# Fitting a minibinder to a bacterial C_GCAxxG_C_C family protein

The surface this binder covers on its target, a bacterial C_GCAxxG_C_C family protein, is mostly helical. Glycines and alanines lie among larger hydrophobic side chains, with charged residues on the helices and nearby loops.

Target sequence: MKVGSKEVFKAGSALAGGVARMGETCGALTGAIMGVCSLVGREKLEDREQYGKAMEEAQKVYNLFREEIGQTLCEKIHQTRYGKVYHLANPEEREAFHRDGGHSRTGCPEVCGVAARIAGEVILDLPKKAPKKKPGKTSARKPKRKTKTRR

Starting minibinder, 89 residues: SLRELAEQAVPEGGLLIVQAMAGNVDLEIADQFVDVMGRLYTESDEDREAVRALERLLHAPPDQLRRALREFVRAYRRAERARRRRRAQ

Predicted structure:
């Protein structure tokens, strides 16, 4: 984690334009998910529990984004907002996207702001470490398995 | 150019906010992102306030991070509402 925010920044470089300008998943969405997972992601491949928790939070980001933006793929977001698809790997279509306002306040920068706000909301709702009563009193049915695996 | 920076910045908003919450934000990258957003978010006072709240969040000391994050969320929601009022035009 402390390899530094520059390493995460570098890793996200080609998410723009819907994954390398290919019109796939919006970079604002993938960036927000990577962001949340920087707090809640697993640090070891075998940590299945943390993987599951990270997936739950990522799905919250995804679902909120889809609800508010309506689409998650760059090409479909453009179709919804501008009535056409722009193949952003093509320089002429990228220029047309710019002329149609795709890089203005109402284009991708707006989508970026929505995704950042959603990430912030998900972070604000992350569970806090719950205080524990001594000793583990919650839902303490006495299962008959008292067997003692003492480890 | 601003157009290129706007495209490149799209993934970075969520990443930078979370890096600030983890105490690991690169302030040089954060300042560049704030500059790009400030040059784009200019349609209303709410836009300018949202960018200021973003800047405060990305520079907030650890004991103010959660409050700064709430203020950022609120400021962006106000900017989103102001944008919706204007979009009919």
């Amino acid at each position: 984690m402390k390899v530094g925010s520059k390493e995460v920044f570098k890793a996200g470089s080609a998410l723009a334009g819907g994954v390398a300008r290919m019109g796939e998943t919006c970079g604002a969405l993938t960036g927000a998910i990577m962001g949340v997972c920087s707090l809640v992601g697993r640090e070891k491949l075998e940590d299945r529990e943390q993987y599951g928790k990270a997936m739950e939070e990522a799905q919250k980001v995804y679902n909120l984004f889809r609800e508010e933006i309506g689409q998650t793929l760059c090409e479909k977001i453009h179709q919804t907002r501008y009535g056409k698809v722009y193949h952003l790997a093509n320089p002429e279509e990228r220029e047309a996207f710019h002329r149609d306002g795709g890089h203005s306040r109402t284009g991708c920068p707006e989508v970026c702001g929505v995704a950042a706000r959603i990430a912030g909301e998900v972070i604000l709702d992350l569970p806090k470490k719950a205080p524990k009563k001594k000793p583990g009193k919650t839902s303490a049915r006495k299962p008959k398995r008292k067997t003692k695996t003492r480890r | 150019s601003l157009r290129e920076l706007a495209e490149q910045a799209v993934p970075e908003g969520g990443l930078l906010i979370v890096q600030a919450m983890a105490g690991n934000v690169d302030l040089e990258i954060a300042d560049q992102f704030v500059d790009v957003m400030g040059r784009l978010y200019t349609e209303s006072d709410e836009d300018r306030e949202a960018v200021r709240a973003l800047e405060r969040l990305l520079h907030a000391p650890p004991d103010q991070l959660r409050r700064a994050l709430r203020e950022f969320v609120r400021a962006y929601r106000r900017a989103e509402r102001a944008r919706r009022r204007r979009r009919a035009q």

Every structure and outcome here comes from computation, with no assay behind it. Each mutant is compared with the parent, the best design so far, and swaps always name binder residues.

## The binder's loops and charged contacts

Binder L40 rests against target P109. Is L40→A predicted to bind more strongly than the parent, or more weakly? Neither; it comes out equivalent. Alanine still reaches the proline, and binder M37 joins it, so the larger side chain seems dispensable.

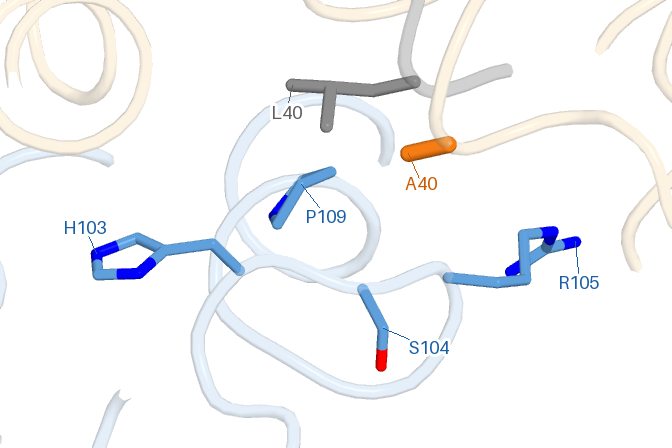
L40→A near target H103, S104, R105 and P109, with the old side chain gray, the new one orange and target residues blue. These views use one predicted model apiece and draw its polar contacts as dashes; some don't hold up in repeat predictions, and the text doesn't count them.

In the binder's loops, N24 makes a backbone hydrogen bond to target S5, and E43 touches target R105. Do N24→L and E43→I cost any binding? Yes, predicted binding falls. Isoleucine keeps the arginine contact, but leucine finds no steady partner and the binder shifts position. The lost hydrogen bond may matter, though neither swap is tested alone.

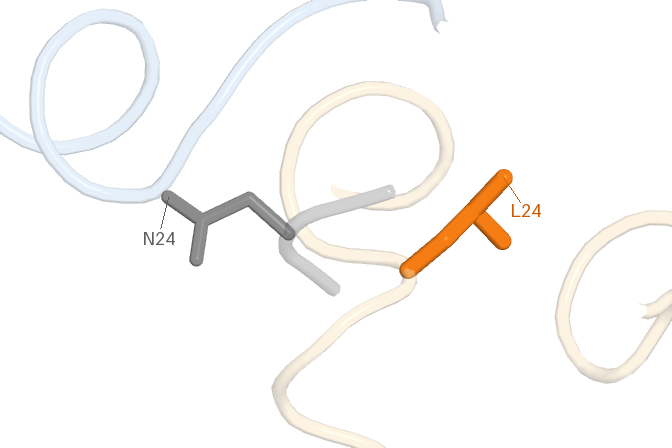
N24→L, with the old binder overlaid on the new pose and no target residue close enough to draw.

Binder E7 and E80 form salt bridges with target R21 and R117, respectively. Is it true that E7→N with E80→Y would impair recognition? True, according to the prediction. Asparagine has no stable contact, while tyrosine lies against target E110 and V114. That packing probably cannot repay the lost charge pairs.

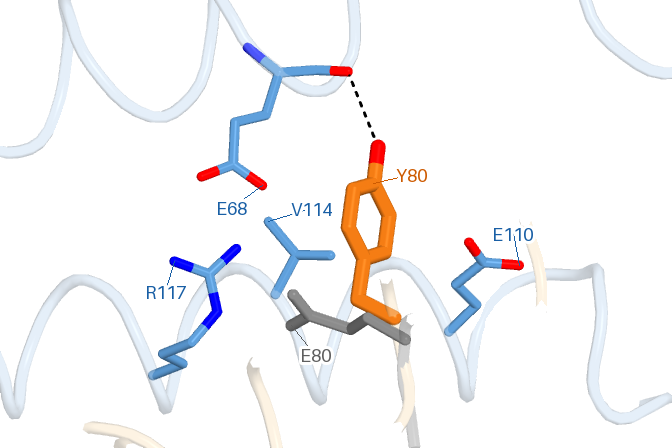
E80→Y among target E68, E110, V114 and R117.

Binder M21 touches target I123, while D26 bonds with target S5 and pairs with target K6. Do M21→W and D26→M improve binding, or are they a liability? Neither; they are modelled as neutral. Tryptophan adds target L39, and methionine touches K6 without a salt bridge. Extra packing may offset the lost polar contacts.

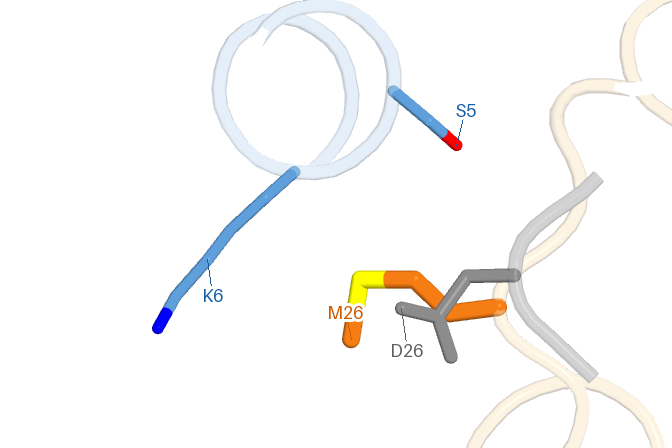
D26→M beside target S5 and K6.

## Along the binder's first and fourth helices

Binder R3 pairs with target E95 and touches H98 and H103, while binder L69 covers target G120, I123 and L124. What are R3→Q and L69→H likely to do to binding? Diminish it greatly, the model predicts. Glutamine keeps only H98, and histidine loses I123. A polar ring plausibly suits this hydrophobic patch poorly, although the swaps' effects are not separated.

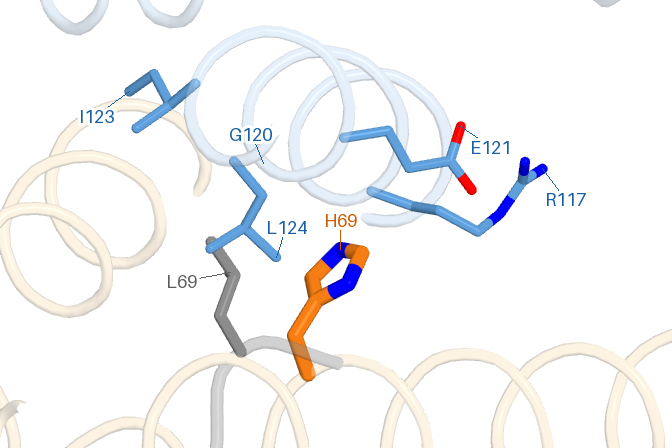
L69→H against target R117, G120, E121, I123 and L124.

Binder I17 contacts target A116. Binder R83 touches target T106 and pairs with E110, but sits near the target's positive R105. Does I17→V with R83→S make a stronger binder or a weaker one? A stronger one is predicted, and it becomes the parent. Both smaller residues only graze the target, while binder A79 gains a backbone hydrogen bond to R105 and E80 settles against target V114 and R117. Less crowding or repulsion may let the fourth helix sit better.

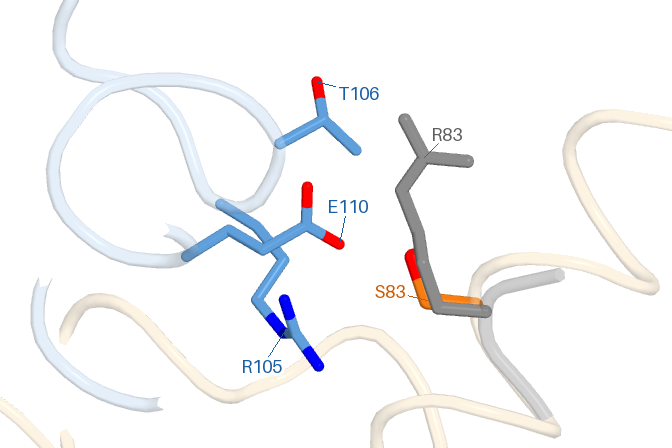
R83→S near target R105, T106 and E110.

Binder R3 still pairs with target E95, and E12 lies against target F9. Do R3→P and E12→W cost anything? No, predicted binding rises, and both carry forward. Proline keeps target H98, tryptophan meets F9, and binder A6 and E7 reach target H103. An aromatic ring probably suits phenylalanine better than a charge does. The R3 salt bridge looks expendable, which casts suspicion on L69→H in the earlier loss.

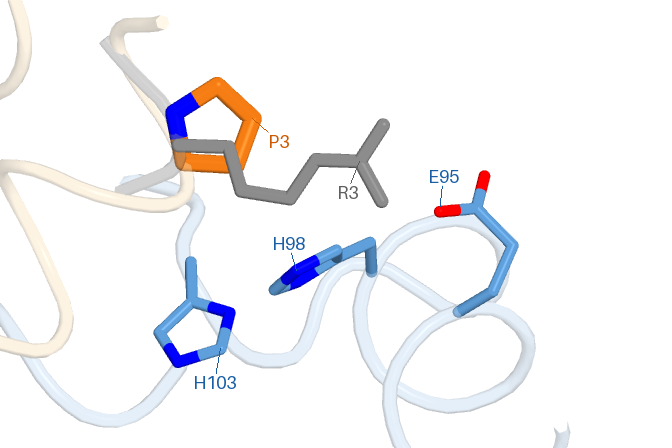
R3→P near target E95, H98 and H103.

Binder L40 touches target P109, and R70 touches target L124. Would L40→E with R70→V impair recognition? Yes, it is predicted to. Both contacts survive and glutamate adds target S104, but binder L15 loses target M34. Since alanine is tolerated at position 40, the trouble could be a charge beside proline, though the valine may contribute.

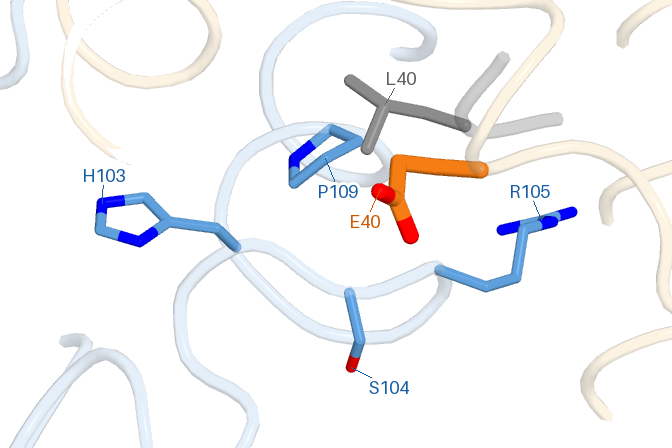
L40→E beside target H103, S104, R105 and P109.

Binder G14 skims target G31, A32, G35, A116 and A119, while binder S83 now hydrogen-bonds to target E110. Are G14→M and S83→Y an improvement or a liability? A predicted liability. Methionine presses into the patch around target A32, C112 and A116, and tyrosine contacts target R105, T106 and E110. Binder V18 and F33 lose contacts, suggesting that added bulk displaces existing packing.

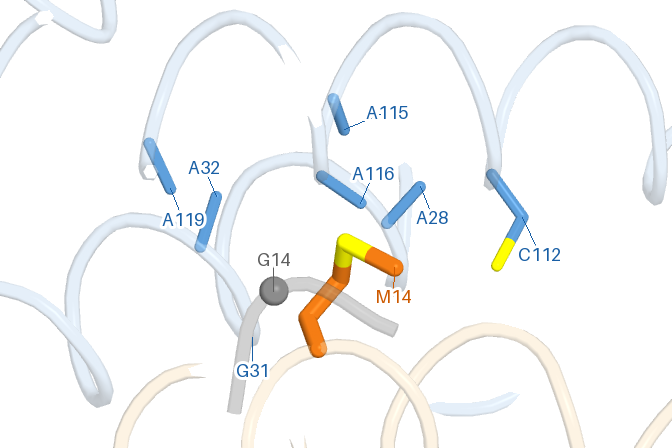
G14→M among target A28, G31, A32, C112, A115, A116 and A119.

## Around target K6, F9 and L39

Binder W12 rests on target F9, and R87 touches target T106 and pairs with E110. What are W12→F and R87→N likely to do to binding? Likely nothing, by the prediction. Phenylalanine keeps F9 and adds target G12, while asparagine just brushes T106. Either aromatic ring seems to serve, and this salt bridge appears optional.

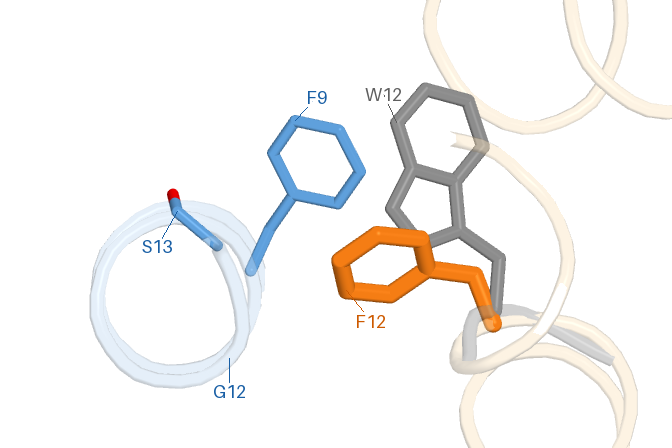
W12→F beside target F9, G12 and S13.

Binder D26 has a backbone hydrogen bond to target S5 and a salt bridge to target K6. Is the D26→E mutant stronger or weaker? Neither; its computed binding is equivalent. Glutamate touches K6 but makes neither bond, so those bonds probably contribute little.

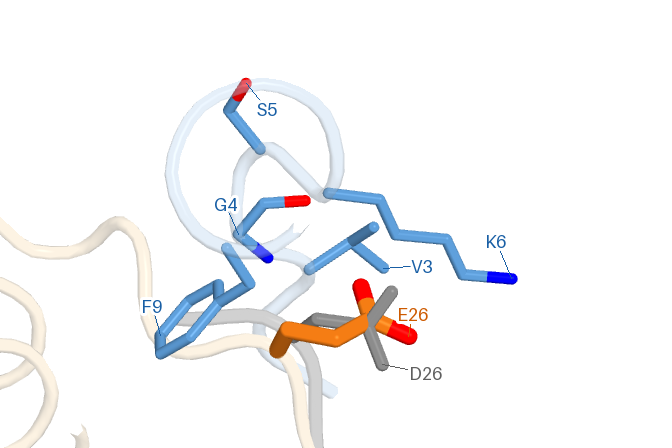
D26→E near target V3, G4, S5, K6 and F9.

Binder V18 sits against target G35, V36, L39 and I123. Does V18→G cost any binding? No, it brings a predicted gain and becomes the parent. Glycine itself makes scant contact, but binder L15 gains target F9 and a hydrogen bond between its backbone and that of target G31. Removing the side chain apparently lets the helix lie closer.

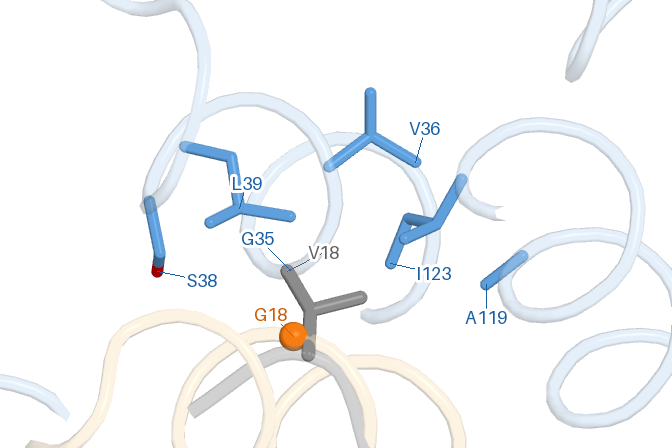
V18→G among target G35, V36, S38, L39, A119 and I123.

Binder A22 touches target S38 and L39, while binder R66 contacts target L124 and hydrogen-bonds to its backbone. Is it true that A22→K with R66→V would impair recognition? No, modelled recognition stays steady. Lysine keeps alanine's partners, perhaps through its hydrocarbon stem. Valine hardly reaches L124, suggesting that the arginine's bond is dispensable.

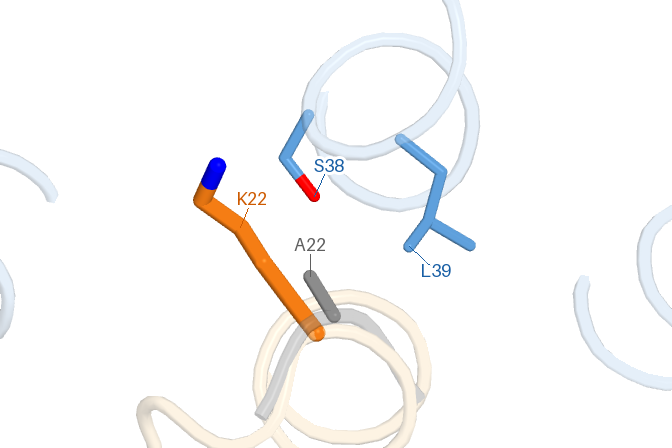
A22→K beside target S38 and L39.

## The first helix and the loop around target R105

Binder L16 touches target F9, and R87 pairs with target E110. Do L16→K and R87→Q help or hurt? Neither; the prediction is neutral. Lysine leaves F9 and only grazes target S5, while glutamine rests on target T106. Binder W12 and I29 may cover F9 well enough already.

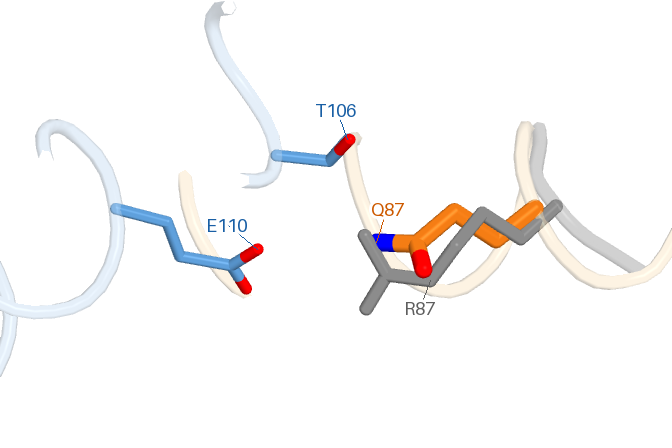
R87→Q near target T106 and E110.

Binder A6 lightly contacts target H103 and P109, and binder G14 faces the small residues around target G31. What should A6→S and G14→V do to binding? They are expected to diminish it. Serine hydrogen-bonds to the H103 backbone, and valine contacts target G31, A32, C112, A115 and A116. However, binder L15 loses its backbone bond to G31. Valine, like methionine, may prop the helix away, though neither is tested alone.

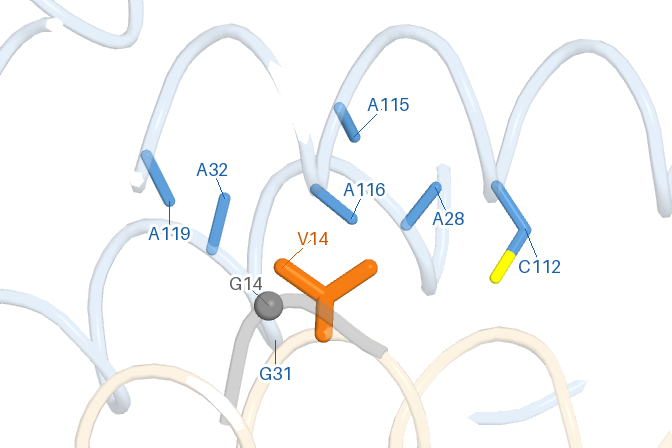
G14→V among target A28, G31, A32, C112, A115, A116 and A119.

Binder I29 touches target K6 and F9. Binder Y41 lies on target R105 and P109, hydrogen-bonding to the proline's backbone. Does I29→M with Y41→F bind more strongly or more weakly? Neither, in the model. Methionine keeps F9 and phenylalanine keeps both of tyrosine's partners, so the hydroxyl appears unnecessary.

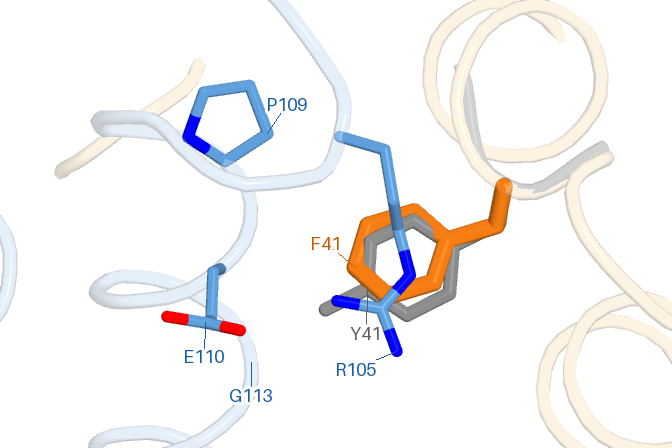
Y41→F near target R105, P109, E110 and G113.

## The whole interface

The best design carries R3→P, E12→W, I17→V, V18→G and R83→S, and is predicted to bind far better than the start.

Its sequence: SLPELAEQAVPWGGLLVGQAMAGNVDLEIADQFVDVMGRLYTESDEDREAVRALERLLHAPPDQLRRALREFVRAYRRAERASRRRRAQ

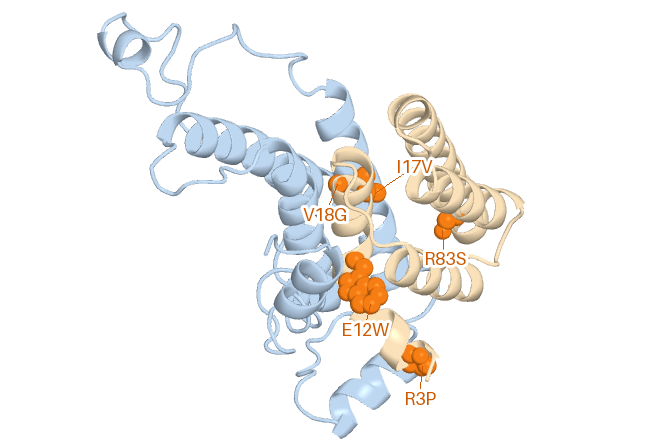
The final complex, with the target pale blue, the binder pale orange and side chains that differ from the start as orange spheres.

The predictions favor a first helix that lies close to the target, with glycine at binder positions 14 and 18. Only the benefit at 18 is shown by a single swap. Paired swaps point to an aromatic at 12 against target F9, leucine at 69 against target I123 and L124, and a small neutral residue at 83. They also support keeping N24, along with the glutamates at 7 and 80 that face target R21 and R117.

Binder positions 26, 66 and 87 appear forgiving, and either leucine or alanine serves at 40. The likely things to avoid are bulk at 14 or 18, a negative charge at 40 and a polar ring at 69. On this surface, the predictions favor leaving room for the backbone over adding side-chain contacts for their own sake.